# Edits to a minibinder against an addiction module antidote protein

Target, an addiction module antidote protein from Pseudomonadota: MAKVELIPFDPAEELDTPEGIAEFLAAAFETGDSAYIVHAIGVAAKAKGMTDIAEKTGLNRQSLYRAFSEKGNPQLDTVIKVLSAFGVDLSAKLHQPENHHDSHPA

Starting binder: NRYGFTPFQIYLLGMEALAFAIAFIRAASRGKKEFAREARKKFIKAFKFFHMDGLGLSEEEVNKLLKEELKEMEEEVEKIIKEQQ

Structure prediction before any mutation:
Amino acid sequence: MAKVELIPFDPAEELDTPEGIAEFLAAAFETGDSAYIVHAIGVAAKAKGMTDIAEKTGLNRQSLYRAFSEKGNPQLDTVIKVLSAFGVDLSAKLHQPENHHDSHPA
Amino acid sequence: NRYGFTPFQIYLLGMEALAFAIAFIRAASRGKKEFAREARKKFIKAFKFFHMDGLGLSEEEVNKLLKEELKEMEEEVEKIIKEQQ
């Protein structure tokens, strides 16, 4: 299920560093889309190493996969714990009405 | 939909392209040239995948859309840089 499945390339391939992960997630947060944001956090967690994230968050790997799956709706506490494991802070930004829509699904 | 993508997967492809456009604008406007270069590459791949393989558009149609979108992204970078001065 690698190159041609859900995401045809690995967006986290060059996100080994905390800075890379932070930049990826910051961009995801700016989309303002909760489903994508949850997905992006899951991608970053997988790239970082699910075992390591599980240890730092106190969750088992299966619980992490479920929380950040298509059907997942992680609690905010879970999100914050996972972000902390990346070295990423949650913050707020004033919404800007300009968009960089390419072509939204649906 | 050549790959049998679900509607949710197609949605994620579109959001991925948007996220990399944002990543490019952030990196380029802040002088982070390596991140900007990579984000632009990933944007192009995600954009093409979404429109061609997700939505079934021809490569020619998508290249026209891509050219316009890249121009808008560069204009946004220039706008942000001017606002910082």
């Amino acid at each position: 299920m690698a190159k041609v499945e859900l995401i045809p390339f690995d967006p986290a391939e060059e996100l080994d560093t905390p800075e890379g992960i932070a930049e990826f997630l910051a961009a995801a947060f700016e989309t303002g889309d909760s489903a994508y944001i949850v997905h992006a956090i899951g991608v970053a967690a997988k790239a970082k190493g699910m075992t390591d994230i599980a240890e730092k968050t106190g969750l088992n790997r299966q619980s992490l996969y479920r929380a950040f799956s298509e059907k997942g709706n992680p609690q905010l506490d879970t999100v914050i714990k996972v972000l902390s494991a990346f070295g990423v802070d949650l913050s707020a930004k004033l919404h800007q009405p300009e968009n960089h829509h390419d072509s939204h699904p649906a | 939909n050549r790959y049998g993508f679900t509607p949710f997967q197609i949605y994620l492809l579109g959001m991925e392209a948007l996220a990399f456009a944002i990543a490019f604008i952030r990196a380029a406007s802040r002088g982070k040239k390596e991140f900007a270069r990579e984000a632009r590459k990933k944007f192009i791949k995600a954009f093409k995948f979404f429109h061609m393989d997700g939505l079934g558009l021809s490569e020619e149609e998508v290249n026209k859309l891509l050219k316009e979108e890249l121009k808008e992204m560069e204009e946004e970078v220039e706008k942000i840089i001017k606002e910082q001065q």

All structures and binding effects described here were computed, and none was measured.

## 1. Mutant F5→S/M15→G

The modelled interface deteriorated sharply with F5→S/M15→G, and the starting binder remained the working design. Binder loop residue F5 had only grazed target L6, whereas M15, in helix 1, had packed against target T31, D33 and Y36. The mutant had no reliable pose. Glycine removes that packing and tends to destabilize helices, making it the likelier cause, although the edits were not separated.

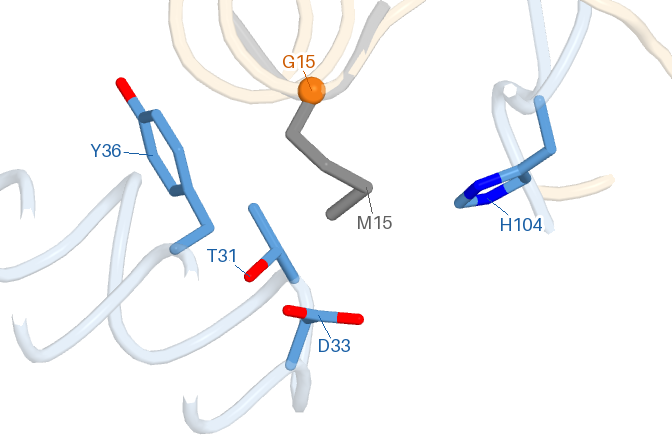
M15→G laid onto the earlier design's pose near target T31, D33 and Y36, with the old side chain gray, the new one orange and target residues blue. Only one of the repeated predictions is pictured each time, with dashes for its possible hydrogen bonds; some don't hold up in repeat predictions, and the text doesn't count them.

## 2. Mutant I22→W

I22→W was expected to reduce affinity greatly and was discarded. In binder helix 1, I22 had rested against target A27, E30 and T31. With tryptophan the complex could not be modelled confidently, suggesting that the large, rigid ring did not fit against this target helix.

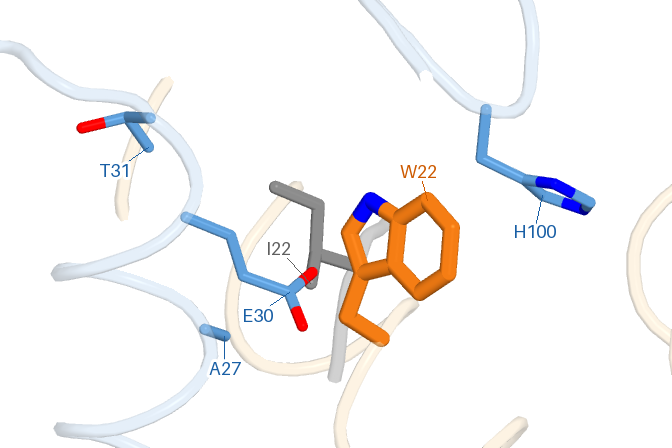
I22→W with target A27, E30 and T31.

## 3. Mutant I25→L

Predicted affinity was essentially unchanged by I25→L, which was not adopted. The helix 1 isoleucine had just brushed target H100, and leucine made no persistent contact, while binder L18 gained packing against target H104. Such a peripheral position probably had little to gain from an exchange of similar side chains.

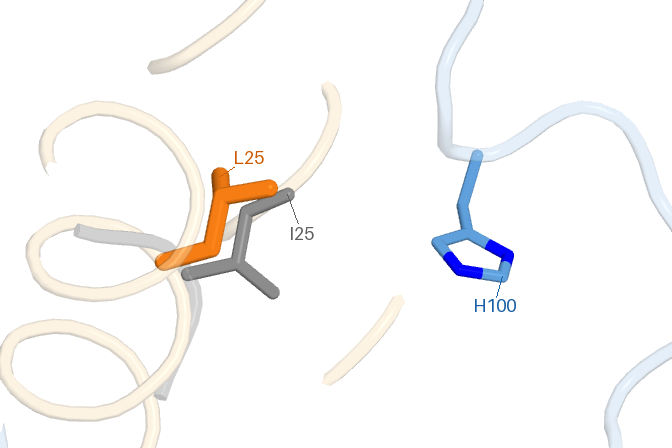
I25→L with target H100.

## 4. Mutant E16→D/I22→K

The modelled interface improved with E16→D/I22→K, and this mutant became the working design. Both edits lay in binder helix 1. Like the glutamate before it, binder D16 touched target P11 and hydrogen-bonded to Y36; it gave up packing on Y36 but added a hydrogen bond to H39. Binder K22 kept the contact with target A27, lost that with T31 and formed salt bridges to E30 and D102.

The pose also shifted. Among other changes, binder A19 reached target F24 and the binder M15 backbone hydrogen-bonded to target Y36, while binder L12 lost its packing on Y36. A shorter hydrogen-bond acceptor and a positive charge facing acidic residues were both plausible gains, but their shares could not be separated.

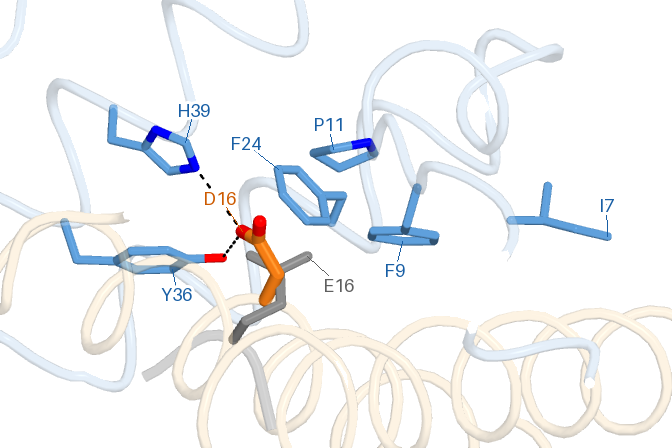
E16→D with target P11, F24, Y36 and H39.

## 5. Mutant A46→P/E69→H

A46→P/E69→H was predicted to be very harmful and was dropped. Proline still packed on target F9, as the helix 2 alanine had, and the helix 3 edit removed only a faint contact with target H101. However, binder K42 lost its hydrogen bond to the target E14 backbone, and binder K45 its salt bridge to E14. Proline cannot donate a backbone hydrogen bond and may have distorted the preceding helical turn, which carried both lysines.

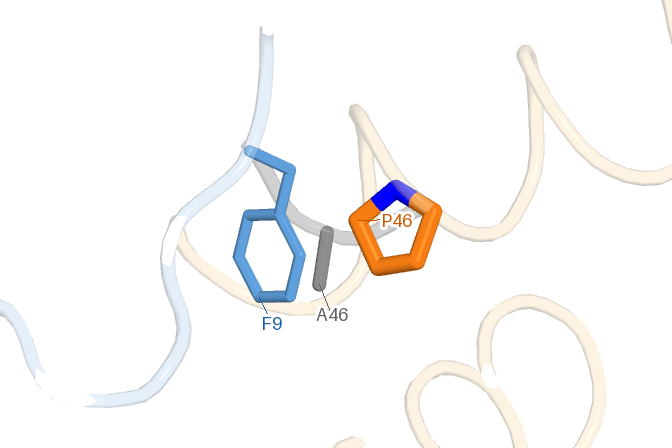
A46→P with target F9.

## 6. Mutant F49→Y

F49→Y was predicted to be harmless but of no benefit, so phenylalanine stayed. This helix 2 ring had covered target I7, P8 and F9, and tyrosine retained the last two. The shared aromatic ring apparently preserved enough packing on this nonpolar loop.

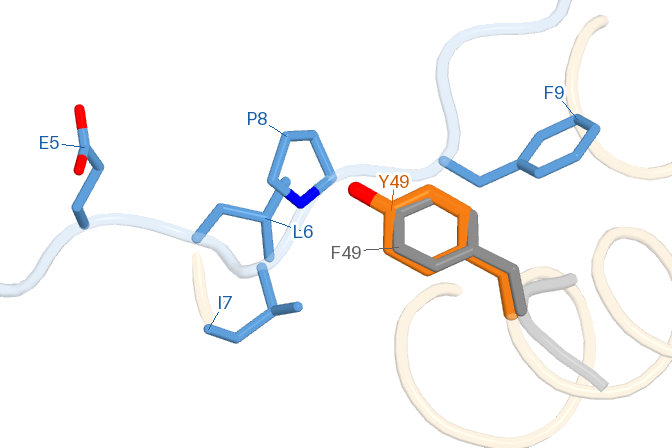
F49→Y with target I7, P8 and F9.

## 7. Mutant R26→K/K79→R

Predicted affinity was higher for R26→K/K79→R, and both edits were carried forward. In binder helix 1, R26 had formed salt bridges with target E23 and E30 but lay near the like-charged target K93. Lysine packed against and paired with E23, without the K93 encounter. In helix 3, R79 made a marginal new contact with target H100. Relief of repulsion may have outweighed the loss of the E30 bridge and of one between binder R30 and target E23, though neither edit was tested alone.

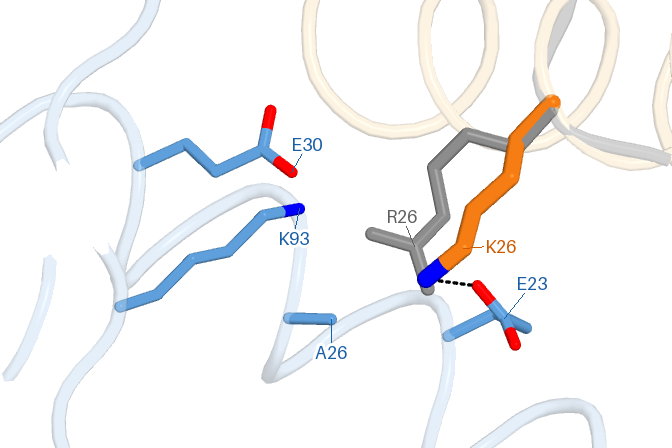
R26→K with target E23, E30 and K93.

## 8. Mutant K26→E/E69→S

With K26→E/E69→S, predicted affinity was much lower, and the working design was kept. The charge reversal at binder position 26 abolished the salt bridge to target E23 and left the two glutamates scarcely in contact. Binder position 69 had no lasting contact before or after, so placing an acid opposite an acid was the more probable cause.

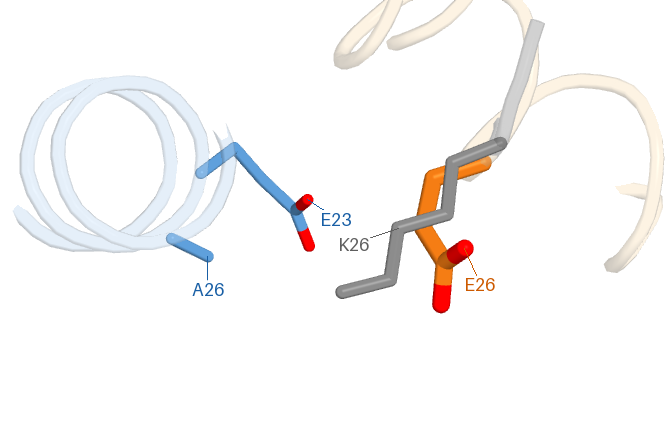
K26→E with target E23 and A26.

## 9. Mutant F8→L

The modelled interface deteriorated with F8→L, which was rejected. Near the start of binder helix 1, F8 had packed on target A35 and E70, whereas leucine reached only E70. New contacts from binder Q9 to target E70 and from binder L12 to target Y36 did not compensate. The broad surface of an aromatic ring may have suited this site better.

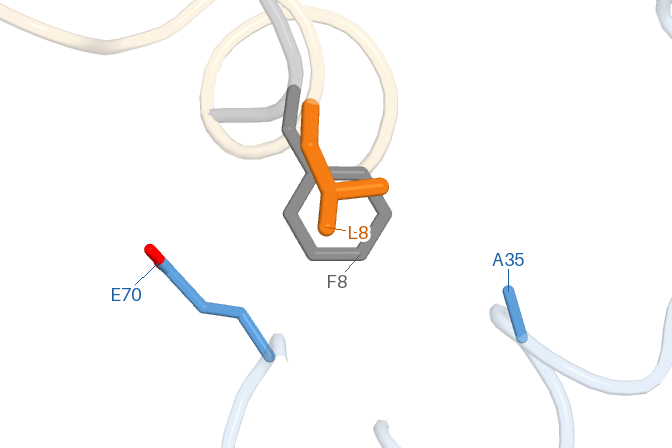
F8→L with target A35 and E70.

## 10. Mutant K42→Q

K42→Q was expected to reduce affinity severely and was not kept. From binder helix 2, K42 had packed on target E14, hydrogen-bonded to its backbone and formed a salt bridge with target D16. No dependable pose emerged with glutamine. Because glutamine can still donate hydrogen bonds, the lysine's charge and reach were probably what this acidic patch required.

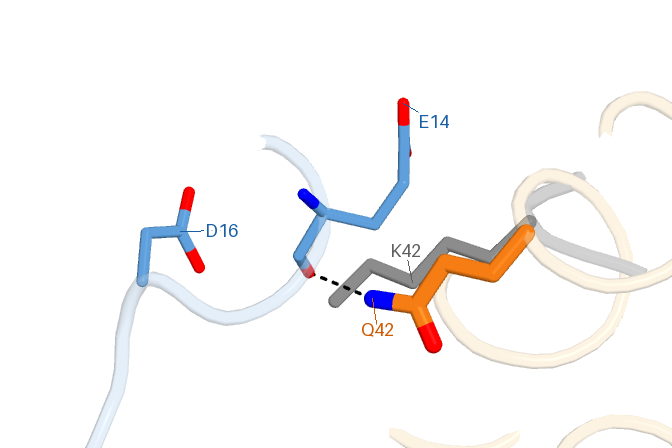
K42→Q with target E14 and D16.

## 11. Mutant A23→V

A23→V was predicted to be helpful and entered the working design. In binder helix 1, alanine had hardly reached target E23, whereas valine packed against it. No other contact changed, so the two extra methyl groups most likely filled a small gap beside the glutamate.

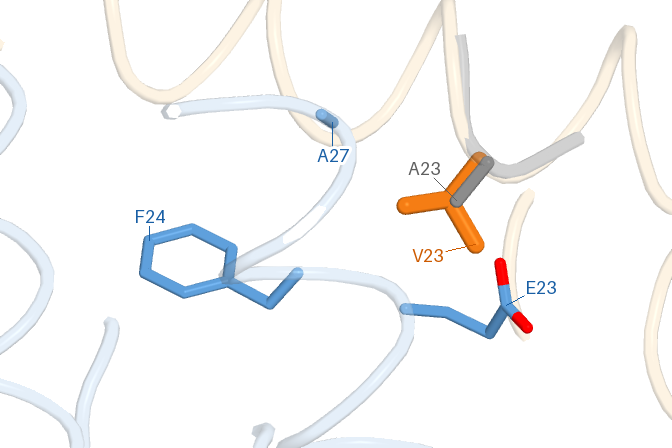
A23→V with target E23, F24 and A27.

## 12. Mutant L12→M/F20→M

Predicted affinity was lower for L12→M/F20→M, and neither helix 1 edit was retained. Binder M12 kept the leucine's contacts with target Y36 and H39 and added A35, which binder F8 then lost. Binder F20 had spanned target E14, L15 and F24, but methionine touched only F24. Trading a broad ring for a thin, flexible chain may have been the greater cost.

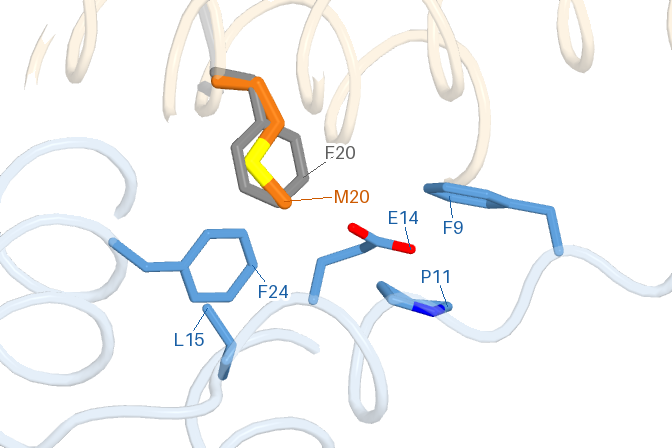
F20→M with target E14, L15 and F24.

## 13. Mutant E72→M

E72→M left the modelled interface about as good as before and was not taken up. The helix 3 glutamate had skimmed target H101, and methionine found no stable partner. Binder E76 also lost its hydrogen bond to target N99, suggesting that these contacts with the target's tail contributed little.

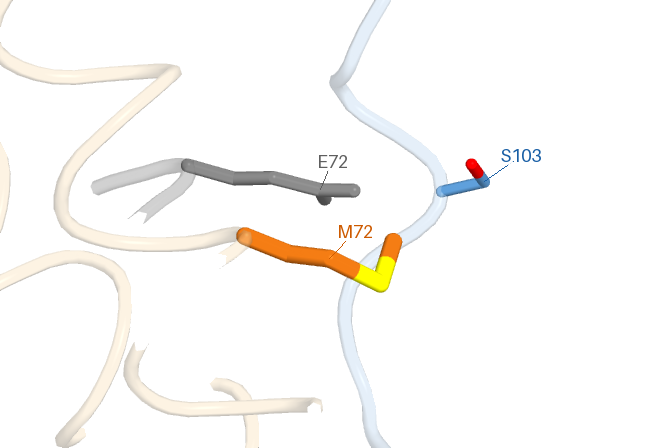
E72→M with target S103.

## 14. Mutant F20→L/F50→R

The modelled interface deteriorated markedly with F20→L/F50→R, and the mutant was set aside. Binder L20 only grazed target F9 and F24, in place of the ring's packing on E14, L15 and F24. In helix 2, binder F50 had packed on target P105, but arginine made no consistent contact. Two aromatic contacts were lost together, and either could have driven the decline.

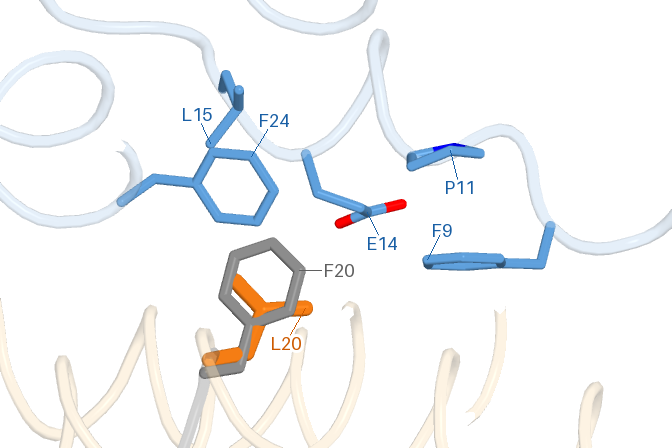
F20→L with target F9, E14, L15 and F24.

## 15. Mutant D16→L/V23→H

D16→L/V23→H was predicted to be highly harmful and was discarded. Binder D16 had hydrogen-bonded to target Y36 and H39, which a leucine side chain cannot do. At binder position 23, histidine was considerably bulkier than the valine that had fitted against target E23. The mutant could not be placed with confidence, so lost hydrogen bonds and crowding both remained possible explanations.

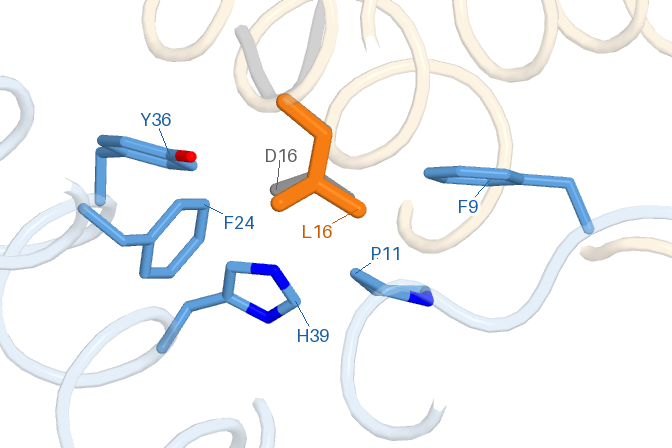
D16→L laid onto the earlier design's pose near target P11, Y36 and H39.

## 16. Mutant F20→I/E72→D

Predicted affinity fell steeply with F20→I/E72→D, leaving the working design unchanged. Binder I20 kept all the phenylalanine's partners and added target F9 and P11, while D72 lost the slight contact with target H101. However, the pose shifted, separating binder A19 from target Y36 and binder F35 from target E19 and G20, despite some new contacts nearby. Since position 72 had tolerated methionine, the branched isoleucine more probably reseated the binder unfavorably, even while touching more residues itself.

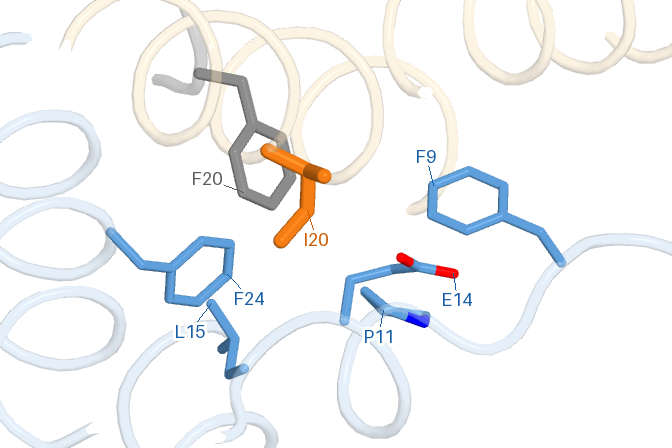
F20→I with target F9, P11, E14, L15 and F24.

## 17. Mutant A17→L

A17→L was expected to reduce affinity and was not adopted. Neither side chain at this helix 1 position made a lasting target contact. Elsewhere, binder Y11 lost packing on target D33, binder F20 exchanged target L15 for P11, and binder D16 gained packing on target Y36. The effect appeared indirect, and the contacts did not clearly explain it.

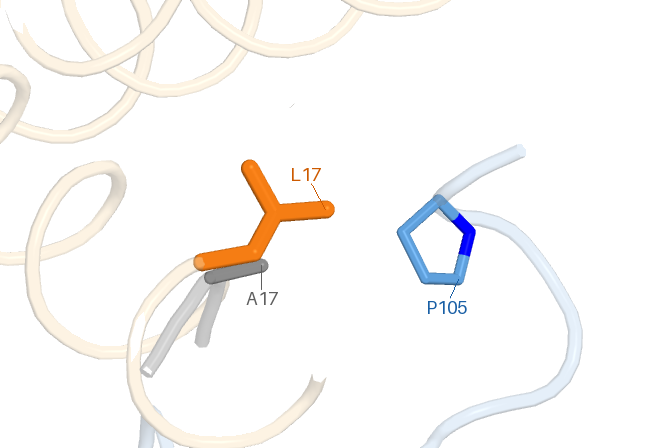
A17→L with target P105.

## 18. Mutant F8→Y/Y11→N

Predicted affinity stayed about level with F8→Y/Y11→N, and the working design was retained. Binder Y8 packed on target E70 but not A35, and N11 lost the tyrosine's packing and hydrogen bond with target D33. The D33 contacts therefore seemed dispensable, unless the other edit offset their loss. Leucine at position 8 had also lost A35 yet fared worse, hinting that the ring mattered more than that particular contact.

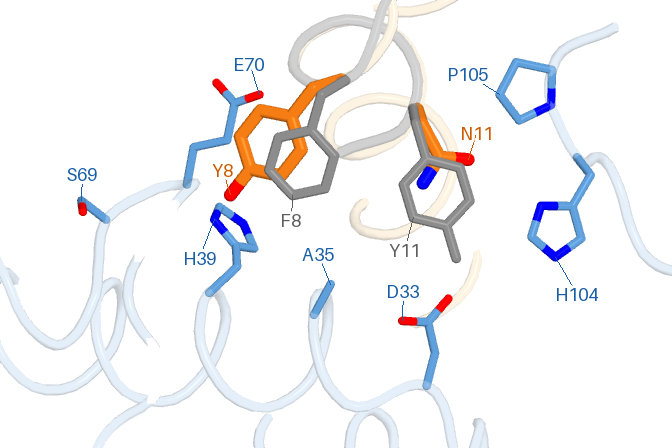
F8→Y/Y11→N with target D33, A35 and E70.

## 19. Mutant A19→W/F50→Y

A19→W/F50→Y was predicted to be strongly harmful and was rejected. Binder A19 had nestled against target F24 and Y36, and binder F50 against target P105. The mutant yielded no credible pose. Tyrosine added only a hydroxyl group, whereas tryptophan put a double ring where a methyl group had sufficed, so crowding at position 19 was the likelier, though unisolated, cause.

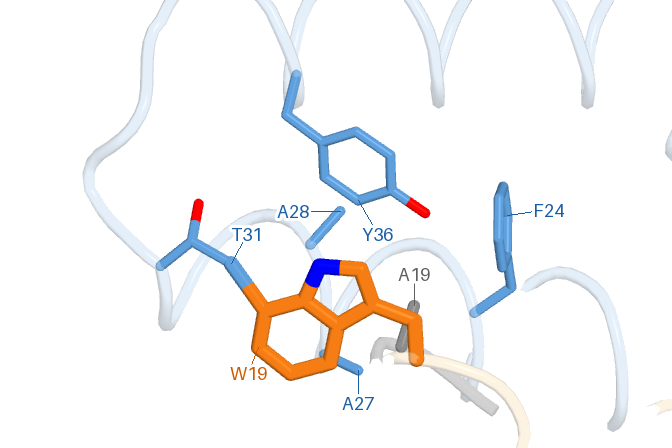
A19→W with target F24, A27, T31 and Y36.

## Final design and target preferences

The best design carried E16→D/I22→K/A23→V/R26→K/K79→R. Its interface was modelled confidently, and its predicted affinity was far higher than that of the starting binder.

Final binder: NRYGFTPFQIYLLGMDALAFAKVFIKAASRGKKEFAREARKKFIKAFKFFHMDGLGLSEEEVNKLLKEELKEMEEEVERIIKEQQ

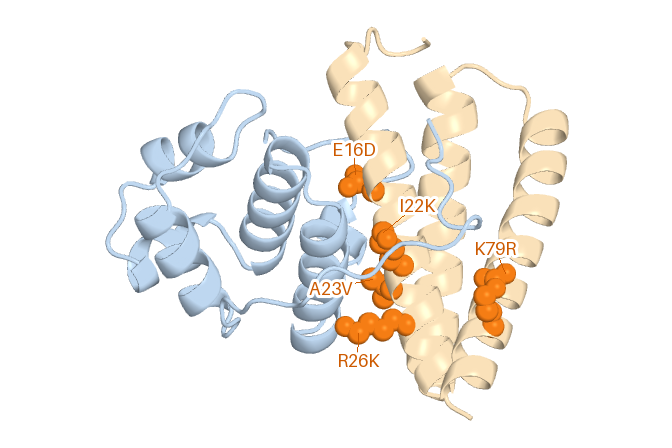
The whole final complex, with the target pale blue, the binder pale orange and side chains that differ from the start as orange spheres.

The predictions favored a closely fitted helix 1 over target F24, Y36 and H39. On the binder, this meant a short hydrogen-bond acceptor at 16, a small residue at 19, the modest bulk of valine at 23 and hydrophobic packing from L12 and M15. Phenylalanine was preferred at 20, where all three mutants carrying a replacement fared worse, although each had a second edit. Aromatic rings also suited position 8, against target E70, and position 49, against target P8 and F9.

Around this packing, the predictions favored positive charge facing the target's acids: binder K22 toward D102, K26 toward E23, and K42 and K45 toward the patch formed by E14 and D16. Edits at binder positions 25 and 72, near the target's tail, offered no evident gain.

The models argued against tryptophan at 22, leucine at 8 or 17, and loss of the charge at 42. On the less certain evidence of paired edits, they also disfavored bulk at 19, a nonpolar residue at 16, an acid at 26, and glycine or proline within the contacting helices.